Q: A histidine on a target loop meets the binder's second strand through both backbone and side-chain contacts. The target is a DNA starvation/stationary phase protection protein from Bacteroidota, and the minibinder has 64 residues.

Target: MKTTTGIPVHNLENVATLLNVLLADEYVLYTKTKNAHWNVKGSNFYELHIFFKNQYEALDIMVDDIAERIRSIGHFALGSLKNFISVTHMGEENHDFDKSKQIIQTLANDHETIIRIIRNDIIPISEKYKDLGTAGFVNCLLEKHEKMAWMLRAYLS

Starting binder: MSLETEKYRIVGAPMTKDNRPAIVVFIYGKDGQPLAAKSYFADESEMTRVFRERAEELIRELEQ

This is the structural model for those sequences.
Amino acid sequence: MKTTTGIPVHNLENVATLLNVLLADEYVLYTKTKNAHWNVKGSNFYELHIFFKNQYEALDIMVDDIAERIRSIGHFALGSLKNFISVTHMGEENHDFDKSKQIIQTLANDHETIIRIIRNDIIPISEKYKDLGTAGFVNCLLEKHEKMAWMLRAYLS
Amino acid sequence: MSLETEKYRIVGAPMTKDNRPAIVVFIYGKDGQPLAAKSYFADESEMTRVFRERAEELIRELEQ
């Protein structure tokens, strides 16, 4: 059976399912980065306050782009906090906001987890089903996450 | 992999979680809305069994 885009509906279903897990991961990381922006304390407060704002604003755009990619391939995006938490790879964190390097390490690790998920799970399934549009889309996200993780790690040396 | 009931379409997709094989299970309404979702560890040899058991469990949780 042909789709209107030339890809069978079942093939896009599996891609959309993993994109919804990515959406959950991004939304939780966005929330964690906002939490850092709101609550960080210490001698580097002003620059970290601005830095975390820039990062969560980039994540907000990524969240919207992922949800709209899911819609554009014919599927509904996940939209409840309960369901985000139930599928995310992101963990909970202890909030010692005086220890900004621990916060930064956690966020850097989270970006790297997303990079690995894109590389190991999402790109391969997209290519298996010949959805090269999704493979290119998430590869762009991967490169953005690599830059964001590098900037976070730069605070840790 | 997938299942259908009168009310739902259930989709399972293999993924990696904590460097281990896993399956994410989504429950969709007949209109395509995602109603519930959860992930489970599952070795590749058990993935179909885990999918069927966990899909049934997740439906029960949804309907409570």

What kind of evidence is there on its mutations?

A: Every structure and change in binding here is predicted, not measured. Each variant is compared with the parent sequence, the best design so far.

Q: Binder Arg9 forms a salt bridge with target Glu13, and binder Ala36 grazes target Asn83. Does Arg9→Leu + Ala36→Arg bind more tightly than the parent sequence?

A: No, less tightly in the prediction. Leu9 only brushes target Glu13, while Arg36 hydrogen-bonds to target Ser86 but lies near the target's positive Lys82. The lost salt bridge, charge repulsion or both may be responsible.

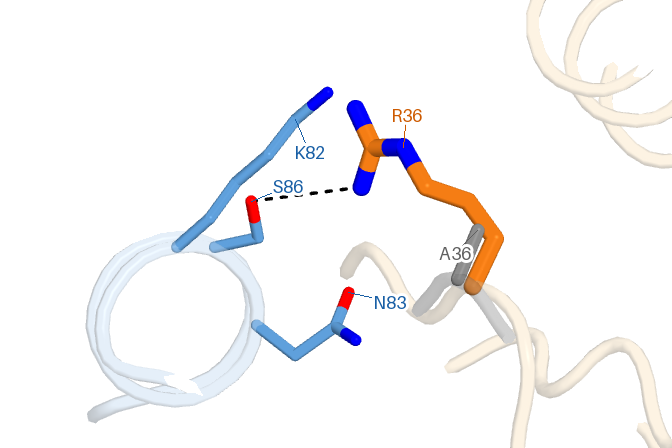
Binder Ala36→Arg, with the old side chain gray, the new one orange, and target Lys82, Asn83 and Ser86 blue. These views use one predicted model apiece and draw its polar contacts as dashes; the text goes by what most predictions agree on, which may be fewer bonds.

Q: Binder Pro14, on strand 2, lightly contacts target Leu18, as the binder's loop residue Gly32 does target Phe76. What happens to binding with Pro14→Leu + Gly32→Met?

A: It is predicted to go down. Both new side chains make only glancing contact, and binder Lys17 gains a hydrogen bond to the backbone of target Thr88. These contacts don't explain the decline; proline and glycine may help shape the binder's backbone.

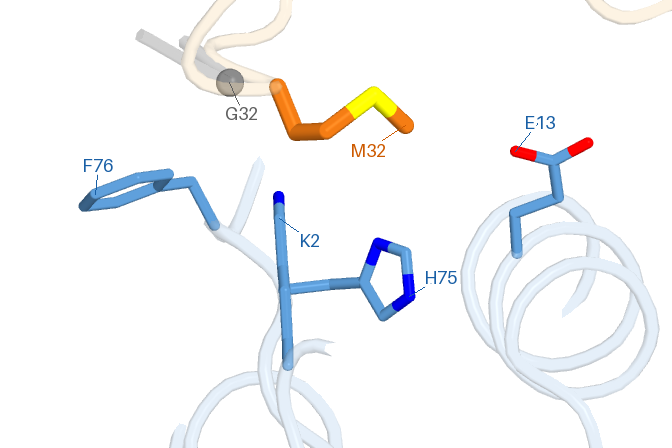
Binder Gly32→Met with target Glu13, His75 and Phe76.

Q: On binder strand 4, Ala37 makes backbone hydrogen bonds to target Asn83 and Ser86, and Lys38 skims target Ser86 and Val87. Is binding better after Ala37→Pro + Lys38→Trp, or not?

A: Not better; it is predicted to be far worse. Pro37 rests against target Leu78, Asn83 and Val87, and Trp38 against target Ser86. The backbone bond to Ser86 survives, but that to Asn83 disappears, plausibly because proline has no amide hydrogen to donate. The tryptophan may also contribute.

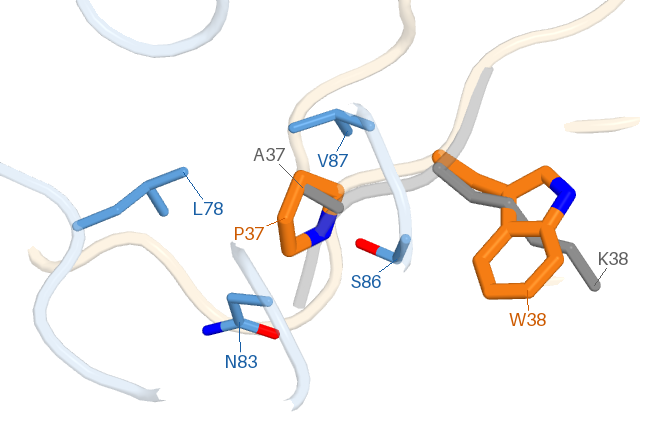
Binder Ala37→Pro + Lys38→Trp with target Leu78, Asn83, Ser86 and Val87.

Q: Binder Phe26, on strand 3, nestles among target Thr17, Asn20 and Leu78, while binder Ala36 grazes target Asn83. Does Phe26→Tyr + Ala36→Leu compromise recognition of the target?

A: Yes, modelled recognition is severely compromised. Tyr26 keeps those neighbours and hydrogen-bonds to the target backbone at Thr17 and Val21, while Leu36 hardly reaches the target. Burying a hydroxyl may cost more than its bonds repay, though neither mutation is tested alone.

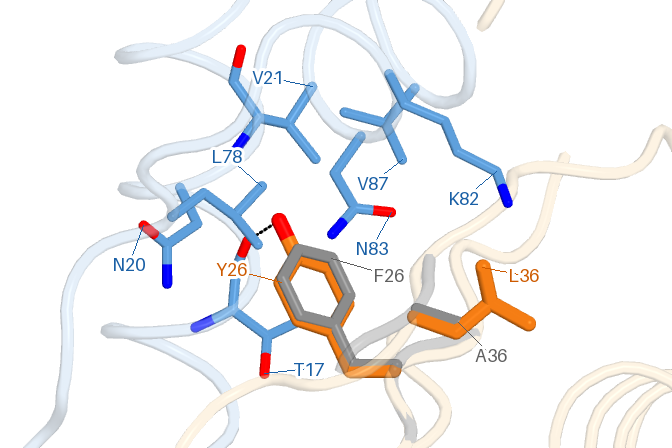
Binder Phe26→Tyr + Ala36→Leu with target Thr17, Asn20, Val21, Leu78, Lys82 and Asn83.

Q: Binder Ala13, on strand 2, lies against Thr17 and Leu18 of a target helix, and binder Ala37 has its backbone bonds to target Asn83 and Ser86. In deciding what to keep, should we expect Ala13→Val + Ala37→Gln to bind worse?

A: No, it is expected to bind better, and it becomes the parent sequence. Val13 additionally reaches target Asn14. Gln37 hydrogen-bonds to target Asn83 and Ser86, keeps the backbone bond to Ser86 and leans on target Val87. Binder Met15 gains target Leu18, while binder Val24 loses Val87. Fuller packing and side-chain hydrogen bonds could each account for the gain.

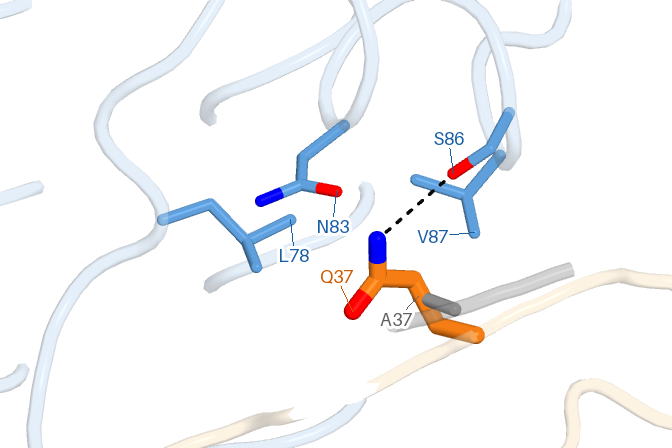
Binder Ala37→Gln with target Leu78, Asn83, Ser86 and Val87.

Q: In the binder, Tyr28 on strand 3 hydrogen-bonds to target Thr17, loop residue Gln33 rests on target Phe76, and Ser39 on strand 4 brushes target Ser86. Does Tyr28→Val + Gln33→Tyr + Ser39→Leu bind more tightly?

A: Yes, more tightly by prediction, so this is now the parent sequence. Val28 has no lasting target contact, Tyr33 stays on Phe76, and Leu39 settles against His89, the target's loop histidine. Binder Met15 adds packing with target Val21 and Asp121, and binder Thr16 with Asp121. Closer packing around the histidine may be the reason, though no mutation is isolated.

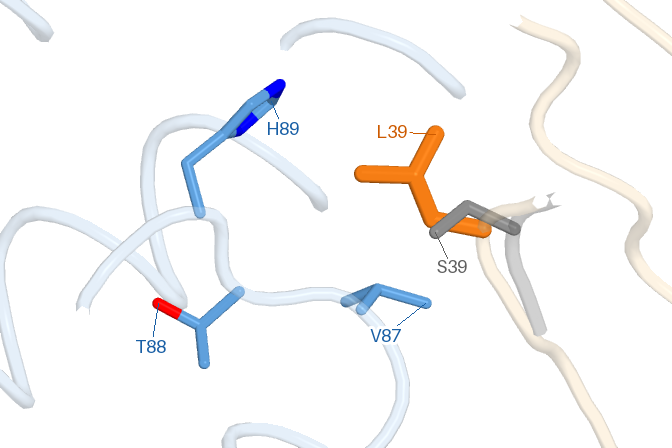
Binder Ser39→Leu with target Val87, Thr88 and His89.

Q: Neither binder Ser2, on strand 1, nor Val28 holds a target contact. What happens with Ser2→Thr + Val28→Tyr?

A: Predicted binding stays put, and so does the parent sequence. Thr2 skims target Glu13, and Tyr28 regains its hydrogen bond to target Thr17, apparently to little benefit.

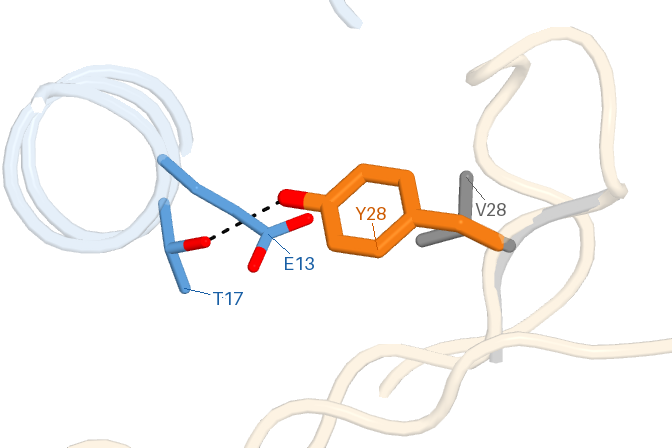
Binder Val28→Tyr with target Glu13 and Thr17.

Q: On binder strand 2, Arg9 lies along target Glu13 in a salt bridge, and Lys17 leans on target His89. Is binding better after Arg9→Lys + Lys17→Phe?

A: No, it is computed to be far worse. Both replacements keep those contacts, and binder Thr16 loses its packing against target Asp121, which hardly explains so large a drop. Keeping the same partners evidently does not make side chains equivalent.

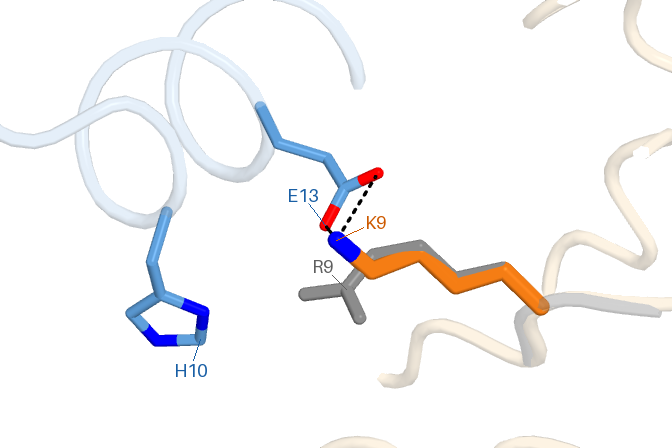
Binder Arg9→Lys with target His10 and Glu13.

Q: Met47 and Glu56, on the binder's helix, lack stable target contacts, like Val28. Does Val28→Tyr + Met47→Gln + Glu56→Ala compromise recognition?

A: No, predicted recognition is essentially unaffected. Tyr28 bonds to target Thr17, and binder Pro34 loses its packing with target Phe76. The helix positions remain off the interface, which probably explains their tolerance.

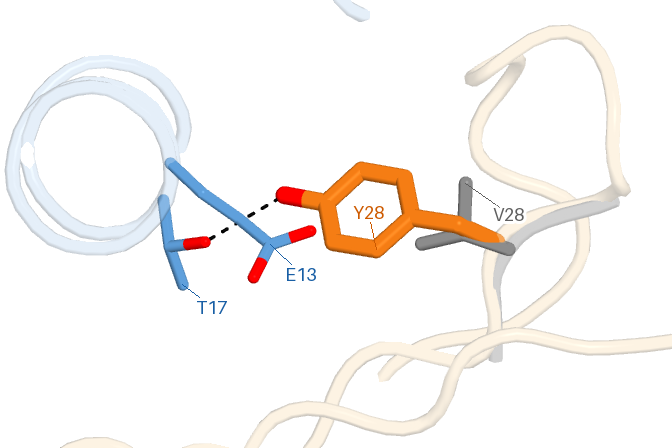
Binder Val28→Tyr beside target Glu13 and Thr17.

Q: Binder Thr48, on that helix, is also off the interface. Should Val28→Tyr + Thr48→Glu + Glu56→Ala bind worse than the parent sequence?

A: No, the prediction is about the same. Again the bond to target Thr17 appears and binder Pro34 slips from target Phe76. Glu48 and Ala56 find no partner, so moving the charge seems to matter little.

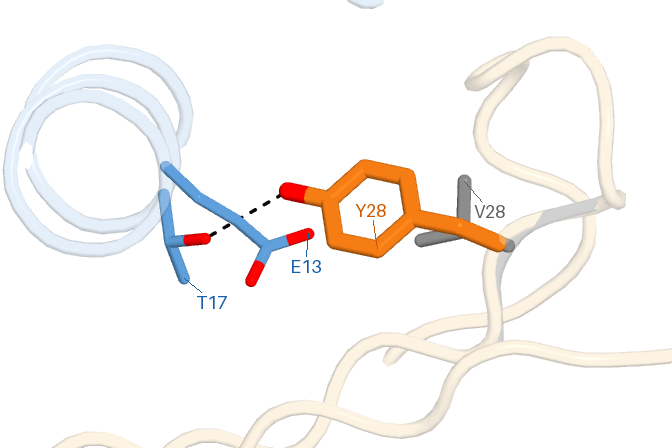
Target Glu13 and Thr17 around binder Val28→Tyr.

Q: Does Ser2→Thr + Leu3→Ile + Val28→Tyr, all at binder positions without a lasting target contact, bind more tightly?

A: No, about as tightly, as modelled. Thr2 brushes target Glu13, Ile3 stays clear, and Tyr28 bonds to target Thr17. Strand 1 appears peripheral.

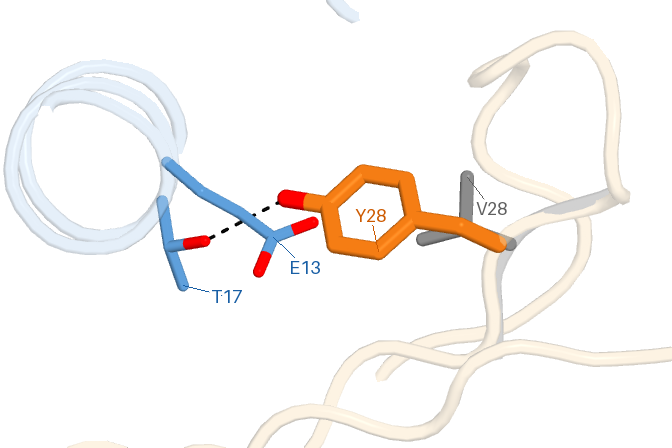
Binder Val28→Tyr near target Glu13 and Thr17.

Q: Binder Glu44, in a loop, engages the target no more than Val28 does. What happens with Val28→Tyr + Glu44→Pro?

A: Binding is expected to hold level. Tyr28 reaches target Thr17 and Pro44 stays out of contact, so this loop seems to accommodate proline.

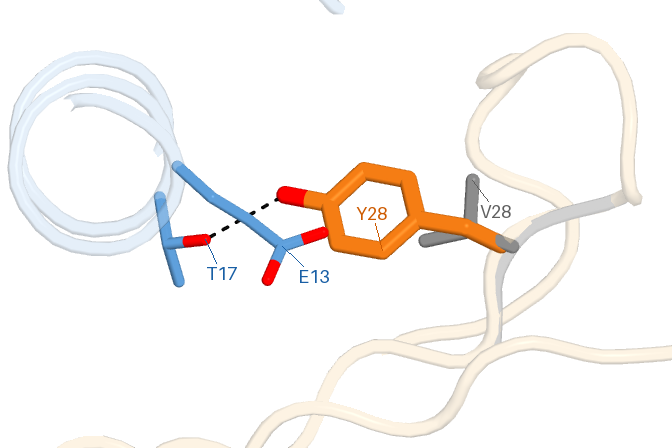
Close-up of binder Val28→Tyr with target Glu13 and Thr17.

Q: Binder Leu3 and Val28 in the strands and Thr48 in the helix all lack a lasting target partner. Is binding better after Leu3→Ile + Val28→Tyr + Thr48→Glu?

A: Not better; it is predicted to be about unchanged. Tyr28 bonds to target Thr17, while Ile3 and Glu48 stay off the interface, which is probably why they are tolerated.

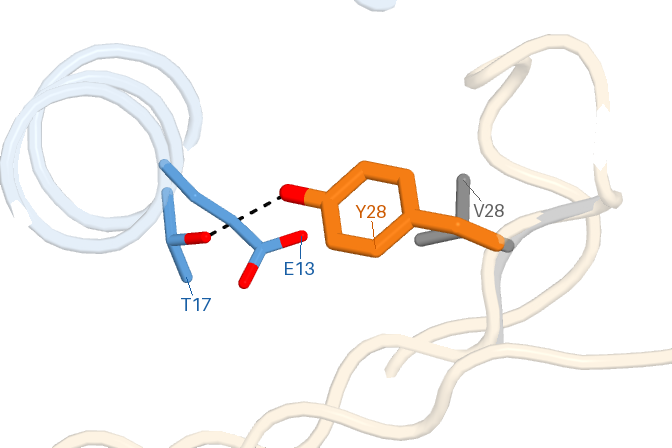
Target Glu13 and Thr17 with binder Val28→Tyr.

Q: Binder Phe41 on strand 4 and Asp43 in a loop are similarly unengaged. Does Val28→Tyr + Phe41→Met + Asp43→Glu compromise recognition?

A: No, computed recognition is much the same. Met41 and Glu43 remain off the target. Tyr28 bonds to target Thr17 and binder Leu39 picks up target Val87, apparently without net gain.

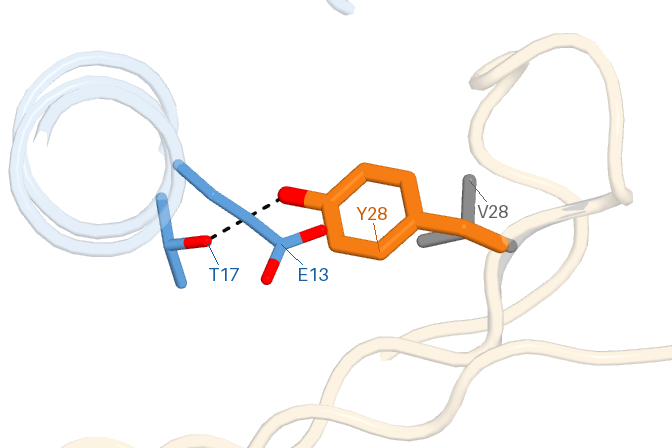
Binder Val28→Tyr alongside target Glu13 and Thr17.

Q: Binder Ala55, in the helix, has no regular target partner, nor do Leu3 and Val28. Should Leu3→Ile + Val28→Tyr + Ala55→Gly bind worse?

A: No, about the same is expected. The only new contact is Tyr28's bond to target Thr17. Glycine can destabilize helices, but seems tolerated here.

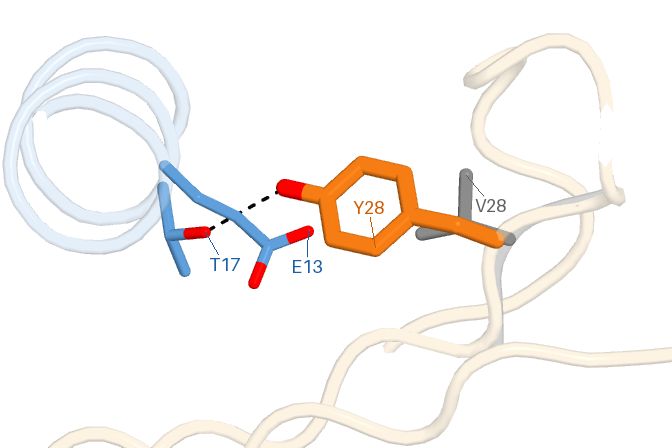
Target Glu13 and Thr17 beside binder Val28→Tyr.

Q: In this parent sequence, binder Ala36 on strand 4 lacks a stable target contact too. Does Val28→Tyr + Ala36→Ser bind more tightly?

A: No, about as tightly in the prediction. Ser36 finds no partner, Tyr28 bonds to target Thr17, and binder Gln37 loses packing with target Leu78. These changes may be minor or may cancel.

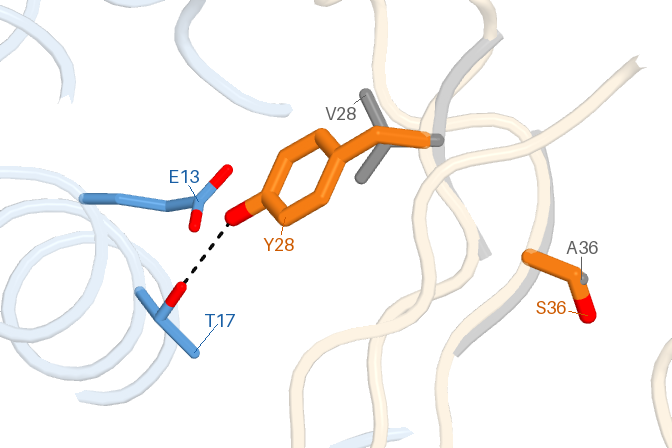
Binder Val28→Tyr shown with target Glu13 and Thr17.

Q: Binder Ser45 is another loop residue off the interface. What happens with Val28→Tyr + Ser45→Glu?

A: Modelled binding stays roughly where it is. Glu45 makes no lasting contact, binder Pro34 loses target Phe76, and Tyr28 bonds to target Thr17. That bond may merely replace one to water, which would explain why it keeps bringing no gain.

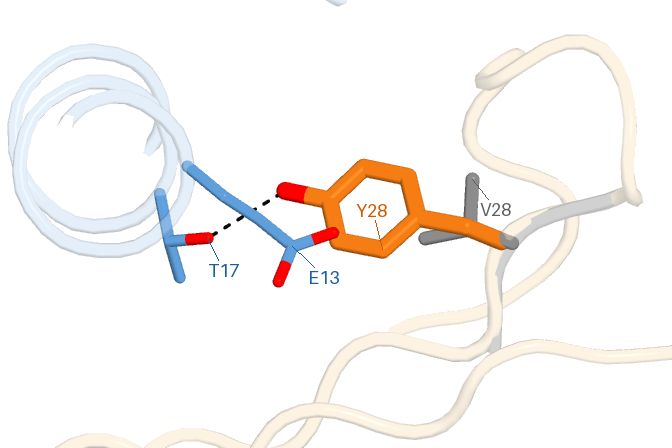
Binder Val28→Tyr next to target Glu13 and Thr17.

Q: Binder Gly32 grazes target Phe76, and binder Leu39 sits against target His89. Is binding better after Gly32→Trp + Leu39→Tyr?

A: No, it is predicted to be far worse. Trp32 presses against target Glu13 and His75, and Tyr39 meets target Val87 instead of His89. Binder Arg9 loses its packing with Glu13, and binder Thr16 loses its side-chain hydrogen bond and packing with target Asp121. One or both bulky rings may displace established contacts.

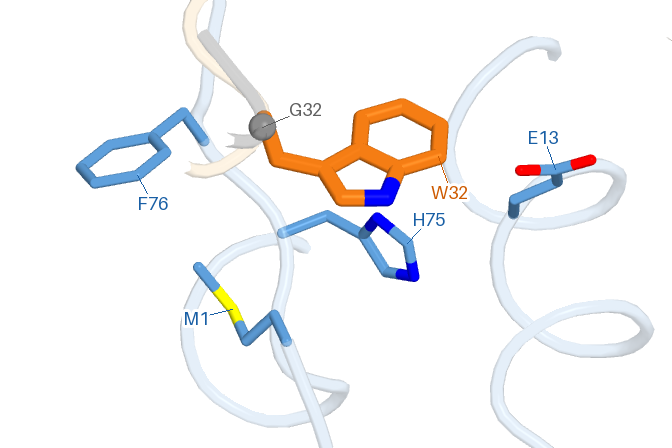
Binder Gly32→Trp with target Glu13, His75 and Phe76.

Q: Binder Met15 fits among target Leu18, Val21, His89 and Asp121, and binder Leu39 also meets His89. Does Met15→Phe + Leu39→Asn compromise recognition?

A: Yes, predicted recognition is compromised. Phe15 keeps those partners except Val21. Asn39 leaves His89 for target Val87, hydrogen-bonding to its backbone, and binder Thr16 loses packing with Asp121. A rigid ring may fit less well than flexible methionine, and polar asparagine may be a poor substitute for leucine.

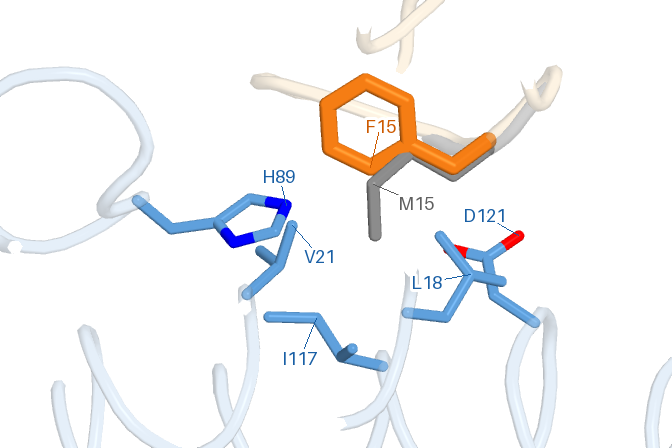
Binder Met15→Phe with target Leu18, Val21, His89, Ile117 and Asp121.

Q: Which design comes out best overall?

A: The one carrying Ala13→Val + Tyr28→Val + Gln33→Tyr + Ala37→Gln + Ser39→Leu. It is predicted to bind far better than the start, with a confidently modelled interface.

Final binder: MSLETEKYRIVGVPMTKDNRPAIVVFIVGKDGYPLAQKLYFADESEMTRVFRERAEELIRELEQ

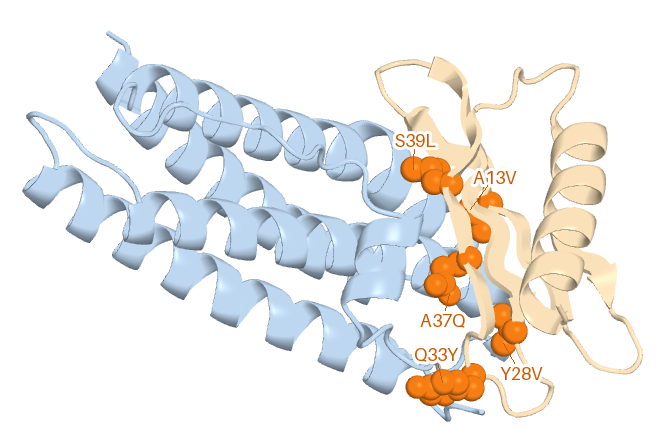
The whole final complex, with the target pale blue, the binder pale orange and side chains that differ from the start as orange spheres.

Q: What does this target want from a binder?

A: The predictions favor a sheet that lays hydrophobic side chains along the target helix from Asn14 to Val21: a small branched Val13, a flexible Met15, Val24 and an aromatic Phe26. Around target His89 they favor binder Met15, Lys17 and an aliphatic Leu39, with binder Thr16 bonded to and packed against target Asp121. Binder Arg9 pairs with target Glu13, binder Gln37 offers hydrogen bonds to target Asn83 and Ser86, and binder Tyr33 and Pro34 cover target Phe76.

Binder position 28 accepts valine or tyrosine, and the mutations away from the interface change predicted binding little. The warnings all come from paired mutations, so individual blame is uncertain. With that caveat, the predictions favor keeping the binder's Arg9, Pro14, Met15 and Lys17, and avoiding proline at 37, a hydroxyl on the ring at 26, bulk at 32, positive charge at 36, and tyrosine or asparagine at 39.